# An antibody Fv against an eL8/eL30/eS12/Gadd45 domain

The target is a ribosomal protein eL8/eL30/eS12/Gadd45 domain-containing protein from unclassified Gemmatimonadota, possibly represented here by a single domain. The site spans an arginine-rich helix, the following loop and strand, and the C-terminal helix and tail.

Target sequence: MTDAVTRLLGLGLRARRVVLGVAGVRARLQRGRLACVVLAADASPRTRDKVERLALARGVPVVRGPAAERLGAGLGRAAVQAVGVADAGLARGLVASSGG

Starting Fv: VH: EVQLQESGPSLVKPSQTLSLTCSVTGDSVRYGIWSWIRKFPGNKLEYMGYIQVEGRTKYHPSLKSRISITRDTSKNQYYLQLNSVTTEDTATYYCARGSGDYWGQGTSVTVSS VL: DIVLTQSPATLSVTPGDSVSLSCRASQSVSDLLHWYQQKSHESPRLLIKYATESVSGIPSRFSGSGSGTDFTLSINSVETEDFGMYFCQQQNKLPFTFGGGTKLEIK

All structures and binding outcomes here came from computational prediction, not measurement. Numbering is sequential along each chain. Antibody residues are marked VH or VL, and unmarked residues belong to the target. Each mutant was built on and compared with the reference, the best design so far.

## The loops surrounding Pro61

The first mutant combined VH p.Gly32Asp/p.Glu54Ser with VL p.Gln91Arg. VH Gly32 had grazed Pro61 and VL Gln91 had rested against Ala57, while VH Glu54 had packed on Val63, Ser98 and Gly100 and hydrogen-bonded to Ser98 and the Arg64 backbone. The mutant was predicted to bind far worse, with no reliable pose. Serine may be too short to bridge strand and tail.

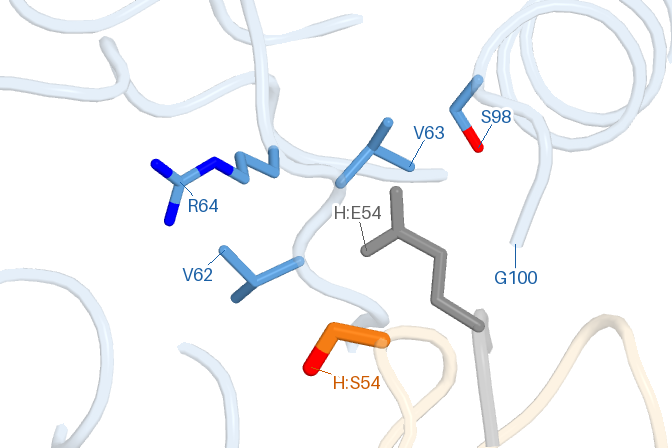
VH p.Glu54Ser beside Val63, Arg64, Ser98 and Gly100, with the old side chain gray, the new orange and the target blue. Throughout, dashed lines are the polar contacts of just the one model drawn; some don't hold up in repeat predictions, and the text doesn't count them.

VH p.Glu54Trp/p.Arg56Trp replaced that same glutamate and an arginine hydrogen-bonded to the Val62 backbone. It underperformed severely in silico, and its placement was uncertain. Two rigid indoles probably fit poorly where flexible polar chains had met the strand.

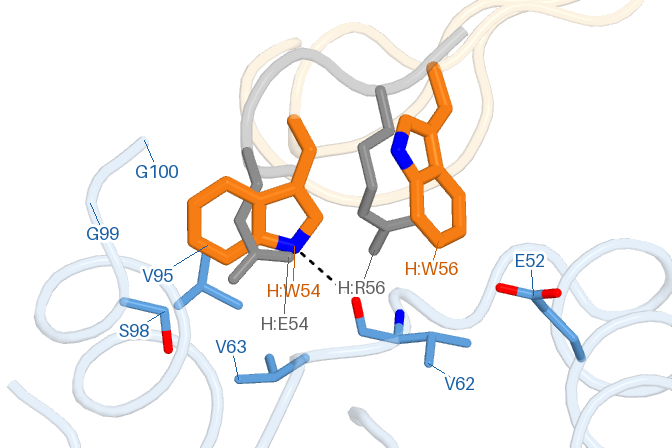
VH p.Glu54Trp/p.Arg56Trp near Glu52, Val62, Val63 and Ser98.

Next came VH p.Ile33Leu with VL p.Tyr50Phe. The isoleucine had lain against Leu56, Gly59 and Pro61, and the tyrosine had packed on Arg58 and hydrogen-bonded to the Ala57 and Arg58 backbone. Predicted binding fell sharply, leaving no dependable pose. Even conservative substitutions can matter: leucine shifts a branch point, and phenylalanine lacks the hydroxyl.

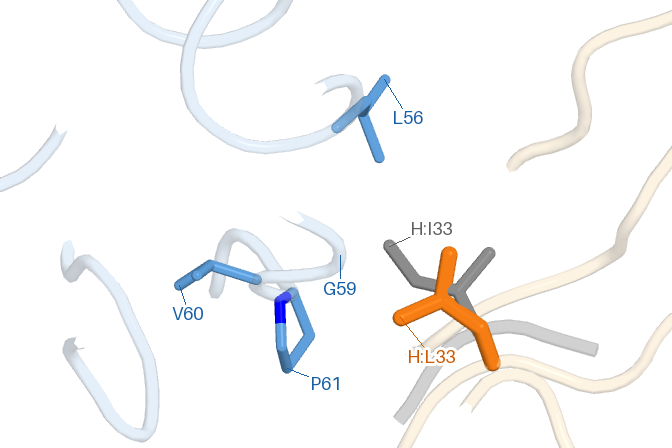
VH p.Ile33Leu beside Leu56, Gly59, Val60 and Pro61.

VH p.Tyr31Arg/p.Gly32Ser/p.Ile33Tyr rewrote the stretch touching Pro61, including VH Tyr31, which had packed on Arg92 and Val95. It was expected to reduce affinity greatly and could not be placed confidently. Repulsion from Arg92 or crowding at Pro61 could be responsible.

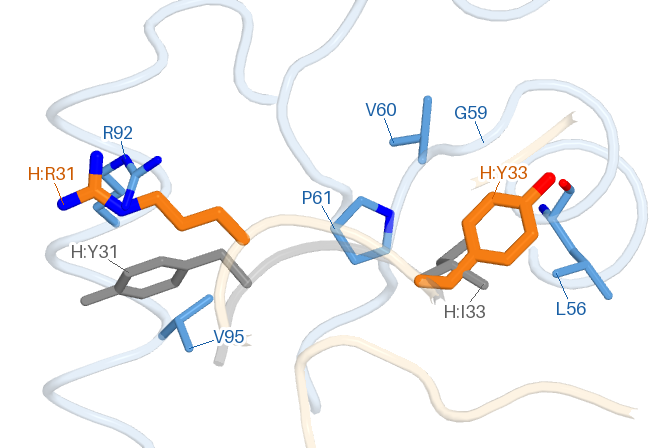
VH p.Ile33Tyr/p.Tyr31Arg overlaid on the earlier pose, near Leu56, Pro61, Arg92 and Val95.

VH p.Tyr31Met with VL p.Leu94Glu/p.Phe96Met exchanged that tyrosine and both VL residues covering Leu56. This was predicted to diminish binding drastically, without a trustworthy pose. Losing two rings and putting charge beside a leucine plausibly weakened hydrophobic packing.

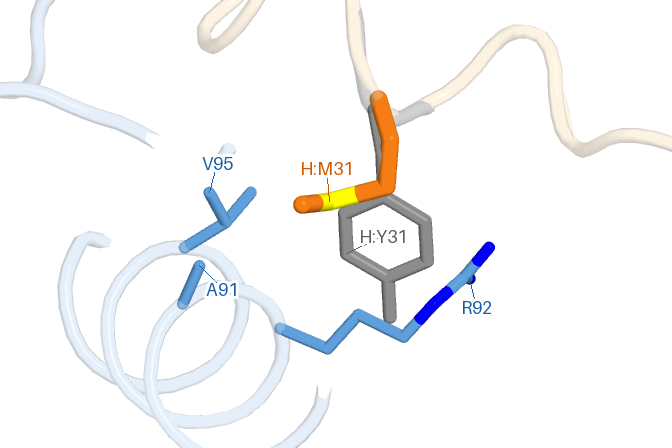
VH p.Tyr31Met overlaid on the earlier pose, near Ala91, Arg92 and Val95.

## The arginines around the site

VH p.Glu54Gln with VL p.Asp31Glu/p.Asn92Asp altered the strand-binding glutamate, an aspartate salt-bridged to Arg58, and an asparagine that only brushed Arg53. The mutant outperformed in silico and became the reference. VL Asp92 formed a salt bridge and a backbone hydrogen bond with Arg53. VH Gln54 kept the Arg64 backbone bond and paired backbone to backbone with Gly100, and VH Arg56 gained a salt bridge to Glu52. VL Glu31 had no stable contact, and VL Leu94 loosened from Leu56. The new charge pairs may explain the gain, though no substitution was tested alone.

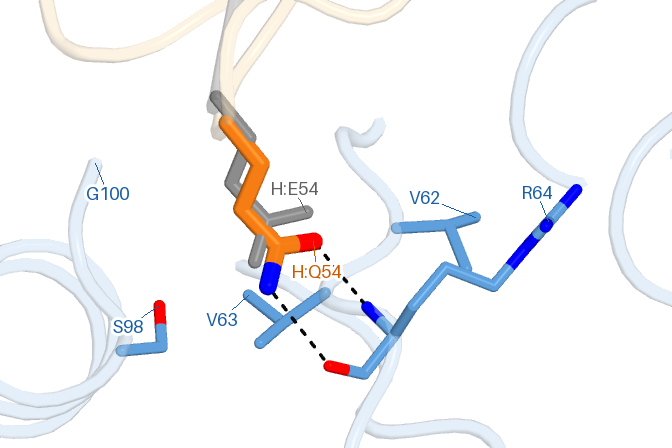
VH p.Glu54Gln beside Val63, Arg64, Ser98 and Gly100.

VH p.Gly32Ile with VL p.Asp92Ser filled the glycine position near Pro61 and replaced the new partner of Arg53. It was predicted to bind much worse, with an unresolved pose. Serine cannot form a salt bridge, and a branched residue might also strain the VH loop.

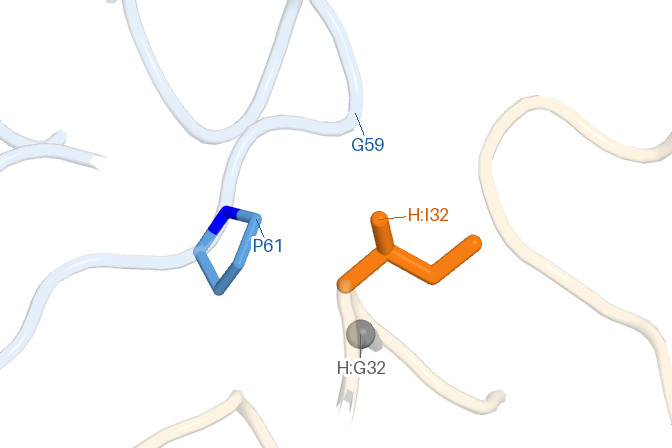
VH p.Gly32Ile overlaid on the earlier pose, near Gly59 and Pro61.

VH p.Gly32Tyr with VL p.Lys93Ile changed the same glycine and a lysine lying near the like-charged Arg53. The pair underperformed heavily in silico and gave no convincing pose. Removing a repulsion should have helped, so the contacts left this unexplained.

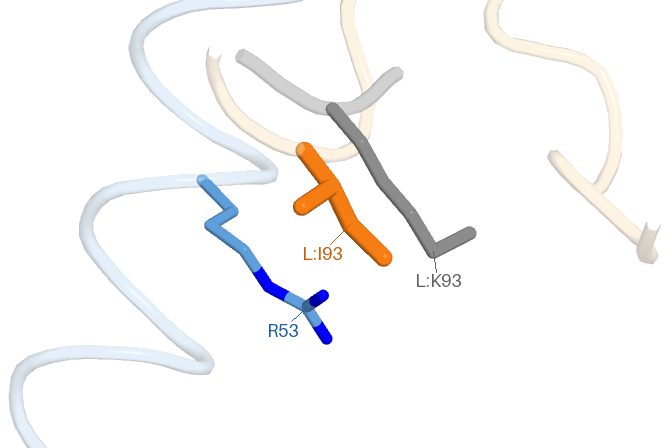
VL p.Lys93Ile beside Arg53.

In VH p.Asp27Thr/p.Tyr31Trp with VL p.Asp92Asn, the outgoing residues had, respectively, skimmed Arg92, packed on Arg92 and Val95, and paired with Arg53. A large reduction in affinity was expected. VH Trp31 kept the tyrosine's partners, while VH Thr27 made no lasting contact. VL Asn92 retained the backbone bond but lost the salt bridge, suggesting that charge mattered there.

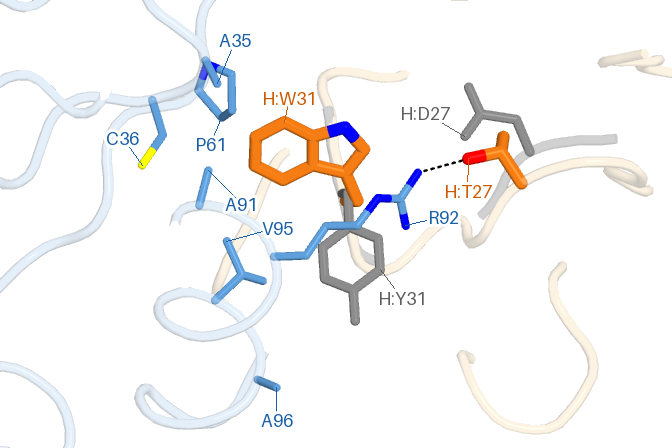
VH p.Tyr31Trp/p.Asp27Thr near Pro61, Ala91, Arg92 and Val95.

## Leu56 and the strand edge

VH p.Gly32Tyr returned, now with VL p.Phe96Tyr, which altered a ring packed on Leu56. Binding was predicted to be far worse, and no pose was credible. The added VL hydroxyl may have been unwelcome in a nonpolar contact.

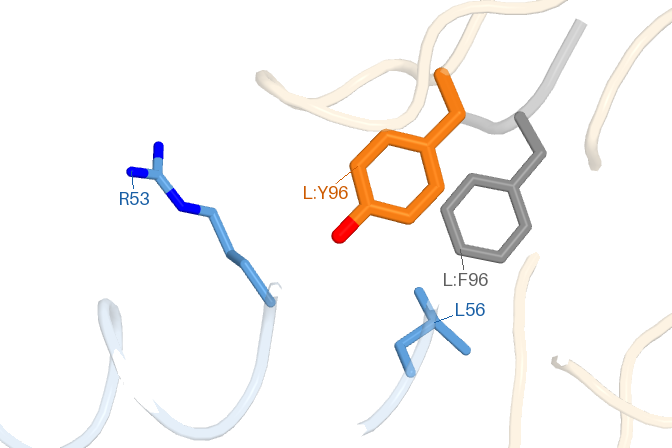
VL p.Phe96Tyr beside Arg53 and Leu56.

VH p.Gln54Ser/p.Arg56Ile replaced the glutamine spanning Val63, Arg64 and Gly100, and the arginine that bonded to Glu52 and the Val62 backbone while lying against Arg64. It was predicted to diminish binding steeply, with no settled pose. Both substitutions shortened the polar reach toward the strand, and either could have been costly.

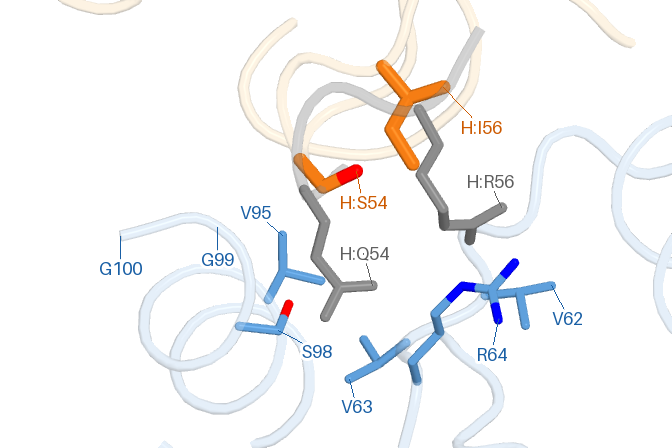
VH p.Gln54Ser/p.Arg56Ile near Val62, Val63, Arg64 and Gly100.

VH p.Gln54Asn with VL p.Lys93Ser trimmed that glutamine by a methylene and removed the lysine near Arg53. The mutant badly underperformed in silico and lacked a reliable pose. Asparagine perhaps could not reach the Arg64 backbone, although both substitutions tried for VL Lys93 also accompanied losses.

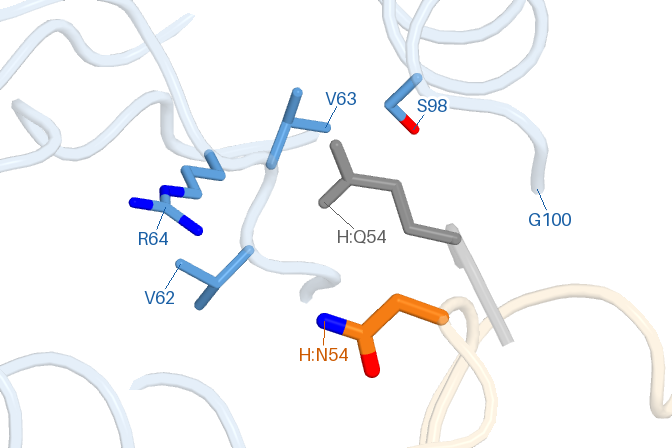
VH p.Gln54Asn beside Val63, Arg64, Ser98 and Gly100.

VH p.Gln54Leu with VL p.Gln91Glu/p.Asp92Trp changed the strand-binding glutamine, a glutamine by then only grazing Leu56 and Ala57, and the partner of Arg53. Expected affinity dropped greatly, and placement was uncertain. Leucine's side chain cannot hydrogen-bond and tryptophan offers Arg53 no negative charge, both plausible costs.

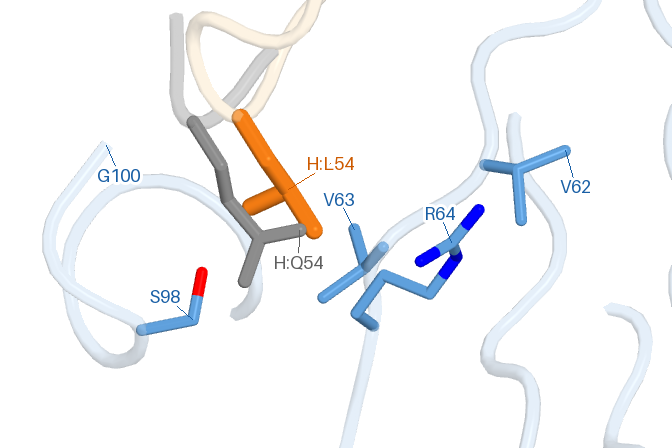
VH p.Gln54Leu overlaid on the earlier pose, near Val63, Arg64 and Gly100.

## The helix end at Ala57 and its flanks

VH p.Gly32Tyr with VL p.Gln91Arg enlarged two residues that had made only glancing contact, the former with Pro61 and the latter with Leu56 and Ala57. This was predicted to boost binding, and both were carried forward. VH Tyr32 hydrogen-bonded to Arg92, while VL Arg91 packed on Ala57 and bonded to the Leu56 and Ala57 backbone. VH Arg56 lost its bridge to Glu52. Arginine probably suited the carbonyls exposed at the helix end. Both substitutions had appeared in poor mutants, so their effects evidently depended on context.

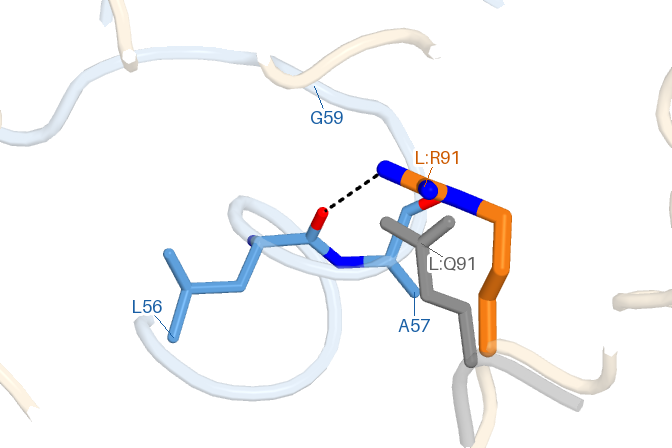
VL p.Gln91Arg beside Leu56, Ala57 and Gly59.

VH p.Ile33Leu/p.Val53Ala with VL p.Leu32His altered three nonpolar residues. VH Ile33 had covered Leu56, Gly59 and Pro61, VH Val53 had met Pro61, Val63 and Val95, and VL Leu32 had touched Ala57. The mutant was predicted to bind much worse and yielded no dependable pose. Disrupted packing around Pro61 was a likely cause.

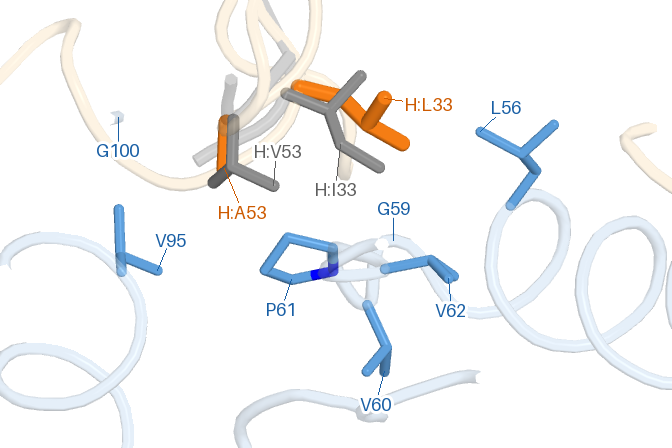
VH p.Val53Ala/p.Ile33Leu overlaid on the earlier pose, near Leu56, Pro61 and Val95.

VH p.Arg56Ile/p.Lys58Ser removed two positive charges. The arginine had bonded to the Val62 backbone but pressed against Arg64, and the lysine had no steady partner. The mutant outperformed in silico and became the reference. VH Ile56 packed on Arg64, while VH Ser58 stayed clear of the target. VL Tyr50 and VL Arg91 lost their backbone bonds to Ala57 and Leu56, respectively. Reduced repulsion probably outweighed these losses, which also points to VH Ser54 as the liability in the earlier isoleucine mutant.

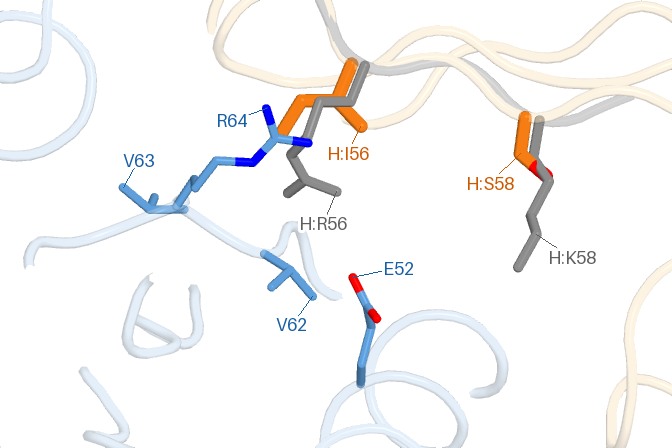
VH p.Arg56Ile/p.Lys58Ser near Glu52, Val62, Val63 and Arg64.

VH p.Tyr31Trp/p.Tyr32Phe with VL p.Leu94Phe replaced the ring on Arg92 and Val95, a tyrosine now only brushing Arg92, and a leucine skimming Leu56. It was expected to reduce affinity. VH Trp31 kept the same partners, VH Phe32 grazed Pro61 and Arg92, VL Phe94 found no stable contact, and VH Ile33 lost its packing on Val60. The extra bulk apparently added little useful contact.

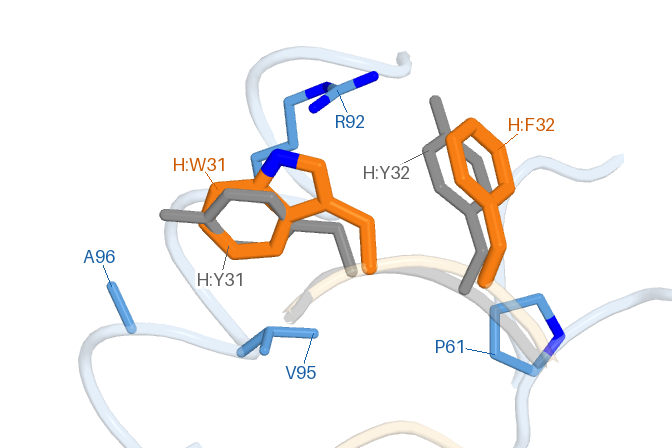
VH p.Tyr31Trp/p.Tyr32Phe near Pro61, Arg92, Val95 and Ala96.

VH p.Arg30Gly/p.Ser99Ala with VL p.Leu32Tyr exchanged an arginine packed and hydrogen-bonded to Gly100, a serine grazing Gly59, and a leucine on Leu54 and Ala57. The mutant was predicted to bind worse. VL Tyr32 extended to Arg58, and VH Tyr31 reached Ala35, Pro61 and Ala91, but VH Gly30 only brushed Val95 and VH Ala99 made no steady contact. The Gly100 hydrogen bond was gone, as were the links from VH Ile33 to Val60, VL Glu53 to Arg58 and VL Arg91 to the Ala57 backbone. These losses probably exceeded the gains.

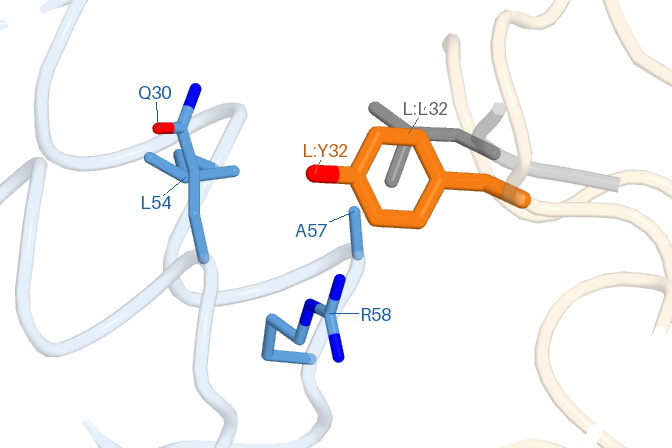
VL p.Leu32Tyr beside Gln30, Leu54, Ala57 and Arg58.

## The whole interface

The best design carried VH p.Gly32Tyr/p.Glu54Gln/p.Arg56Ile/p.Lys58Ser and VL p.Asp31Glu/p.Gln91Arg/p.Asn92Asp. It was predicted to bind far better than the starting Fv, with a confidently modelled interface.

Final Fv: VH: EVQLQESGPSLVKPSQTLSLTCSVTGDSVRYYIWSWIRKFPGNKLEYMGYIQVQGITSYHPSLKSRISITRDTSKNQYYLQLNSVTTEDTATYYCARGSGDYWGQGTSVTVSS VL: DIVLTQSPATLSVTPGDSVSLSCRASQSVSELLHWYQQKSHESPRLLIKYATESVSGIPSRFSGSGSGTDFTLSINSVETEDFGMYFCQQRDKLPFTFGGGTKLEIK

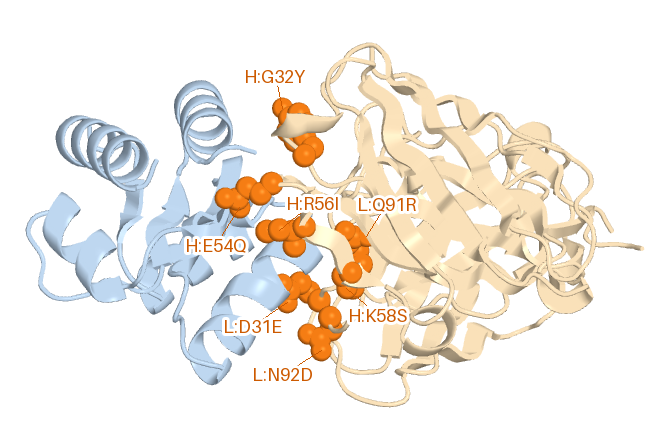
The final complex, with the target pale blue, the Fv pale orange and side chains that differ from the start as orange spheres.

The predictions favored a nonpolar center, with VH Ile33 and VH Val53 around Pro61, VH Tyr31 on Arg92 and Val95, VH Tyr50 and VL Phe96 on Leu56, and VL Leu32 on Leu54 and Ala57. Around it, they favored acids facing arginines: VL Asp92 at Arg53, VL Glu31 and VL Glu53 at Arg58, and VH Asp27 at Arg92.

Exposed target backbone was best met by long polar side chains, with VH Gln52 and VH Gln54 along the strand, VH Arg30 and VH Arg71 at Gly100, and VL Tyr50 and VL Arg91 at the helix end. Beside Arg64, an uncharged residue at VH position 56 was preferred in the final setting.

The predictions argued against short or hydrophobic residues at VH position 54, neutralizing VL Asp92, and reshaping the central packing. Because substitutions were always tested in combination, each of these preferences remains an inference.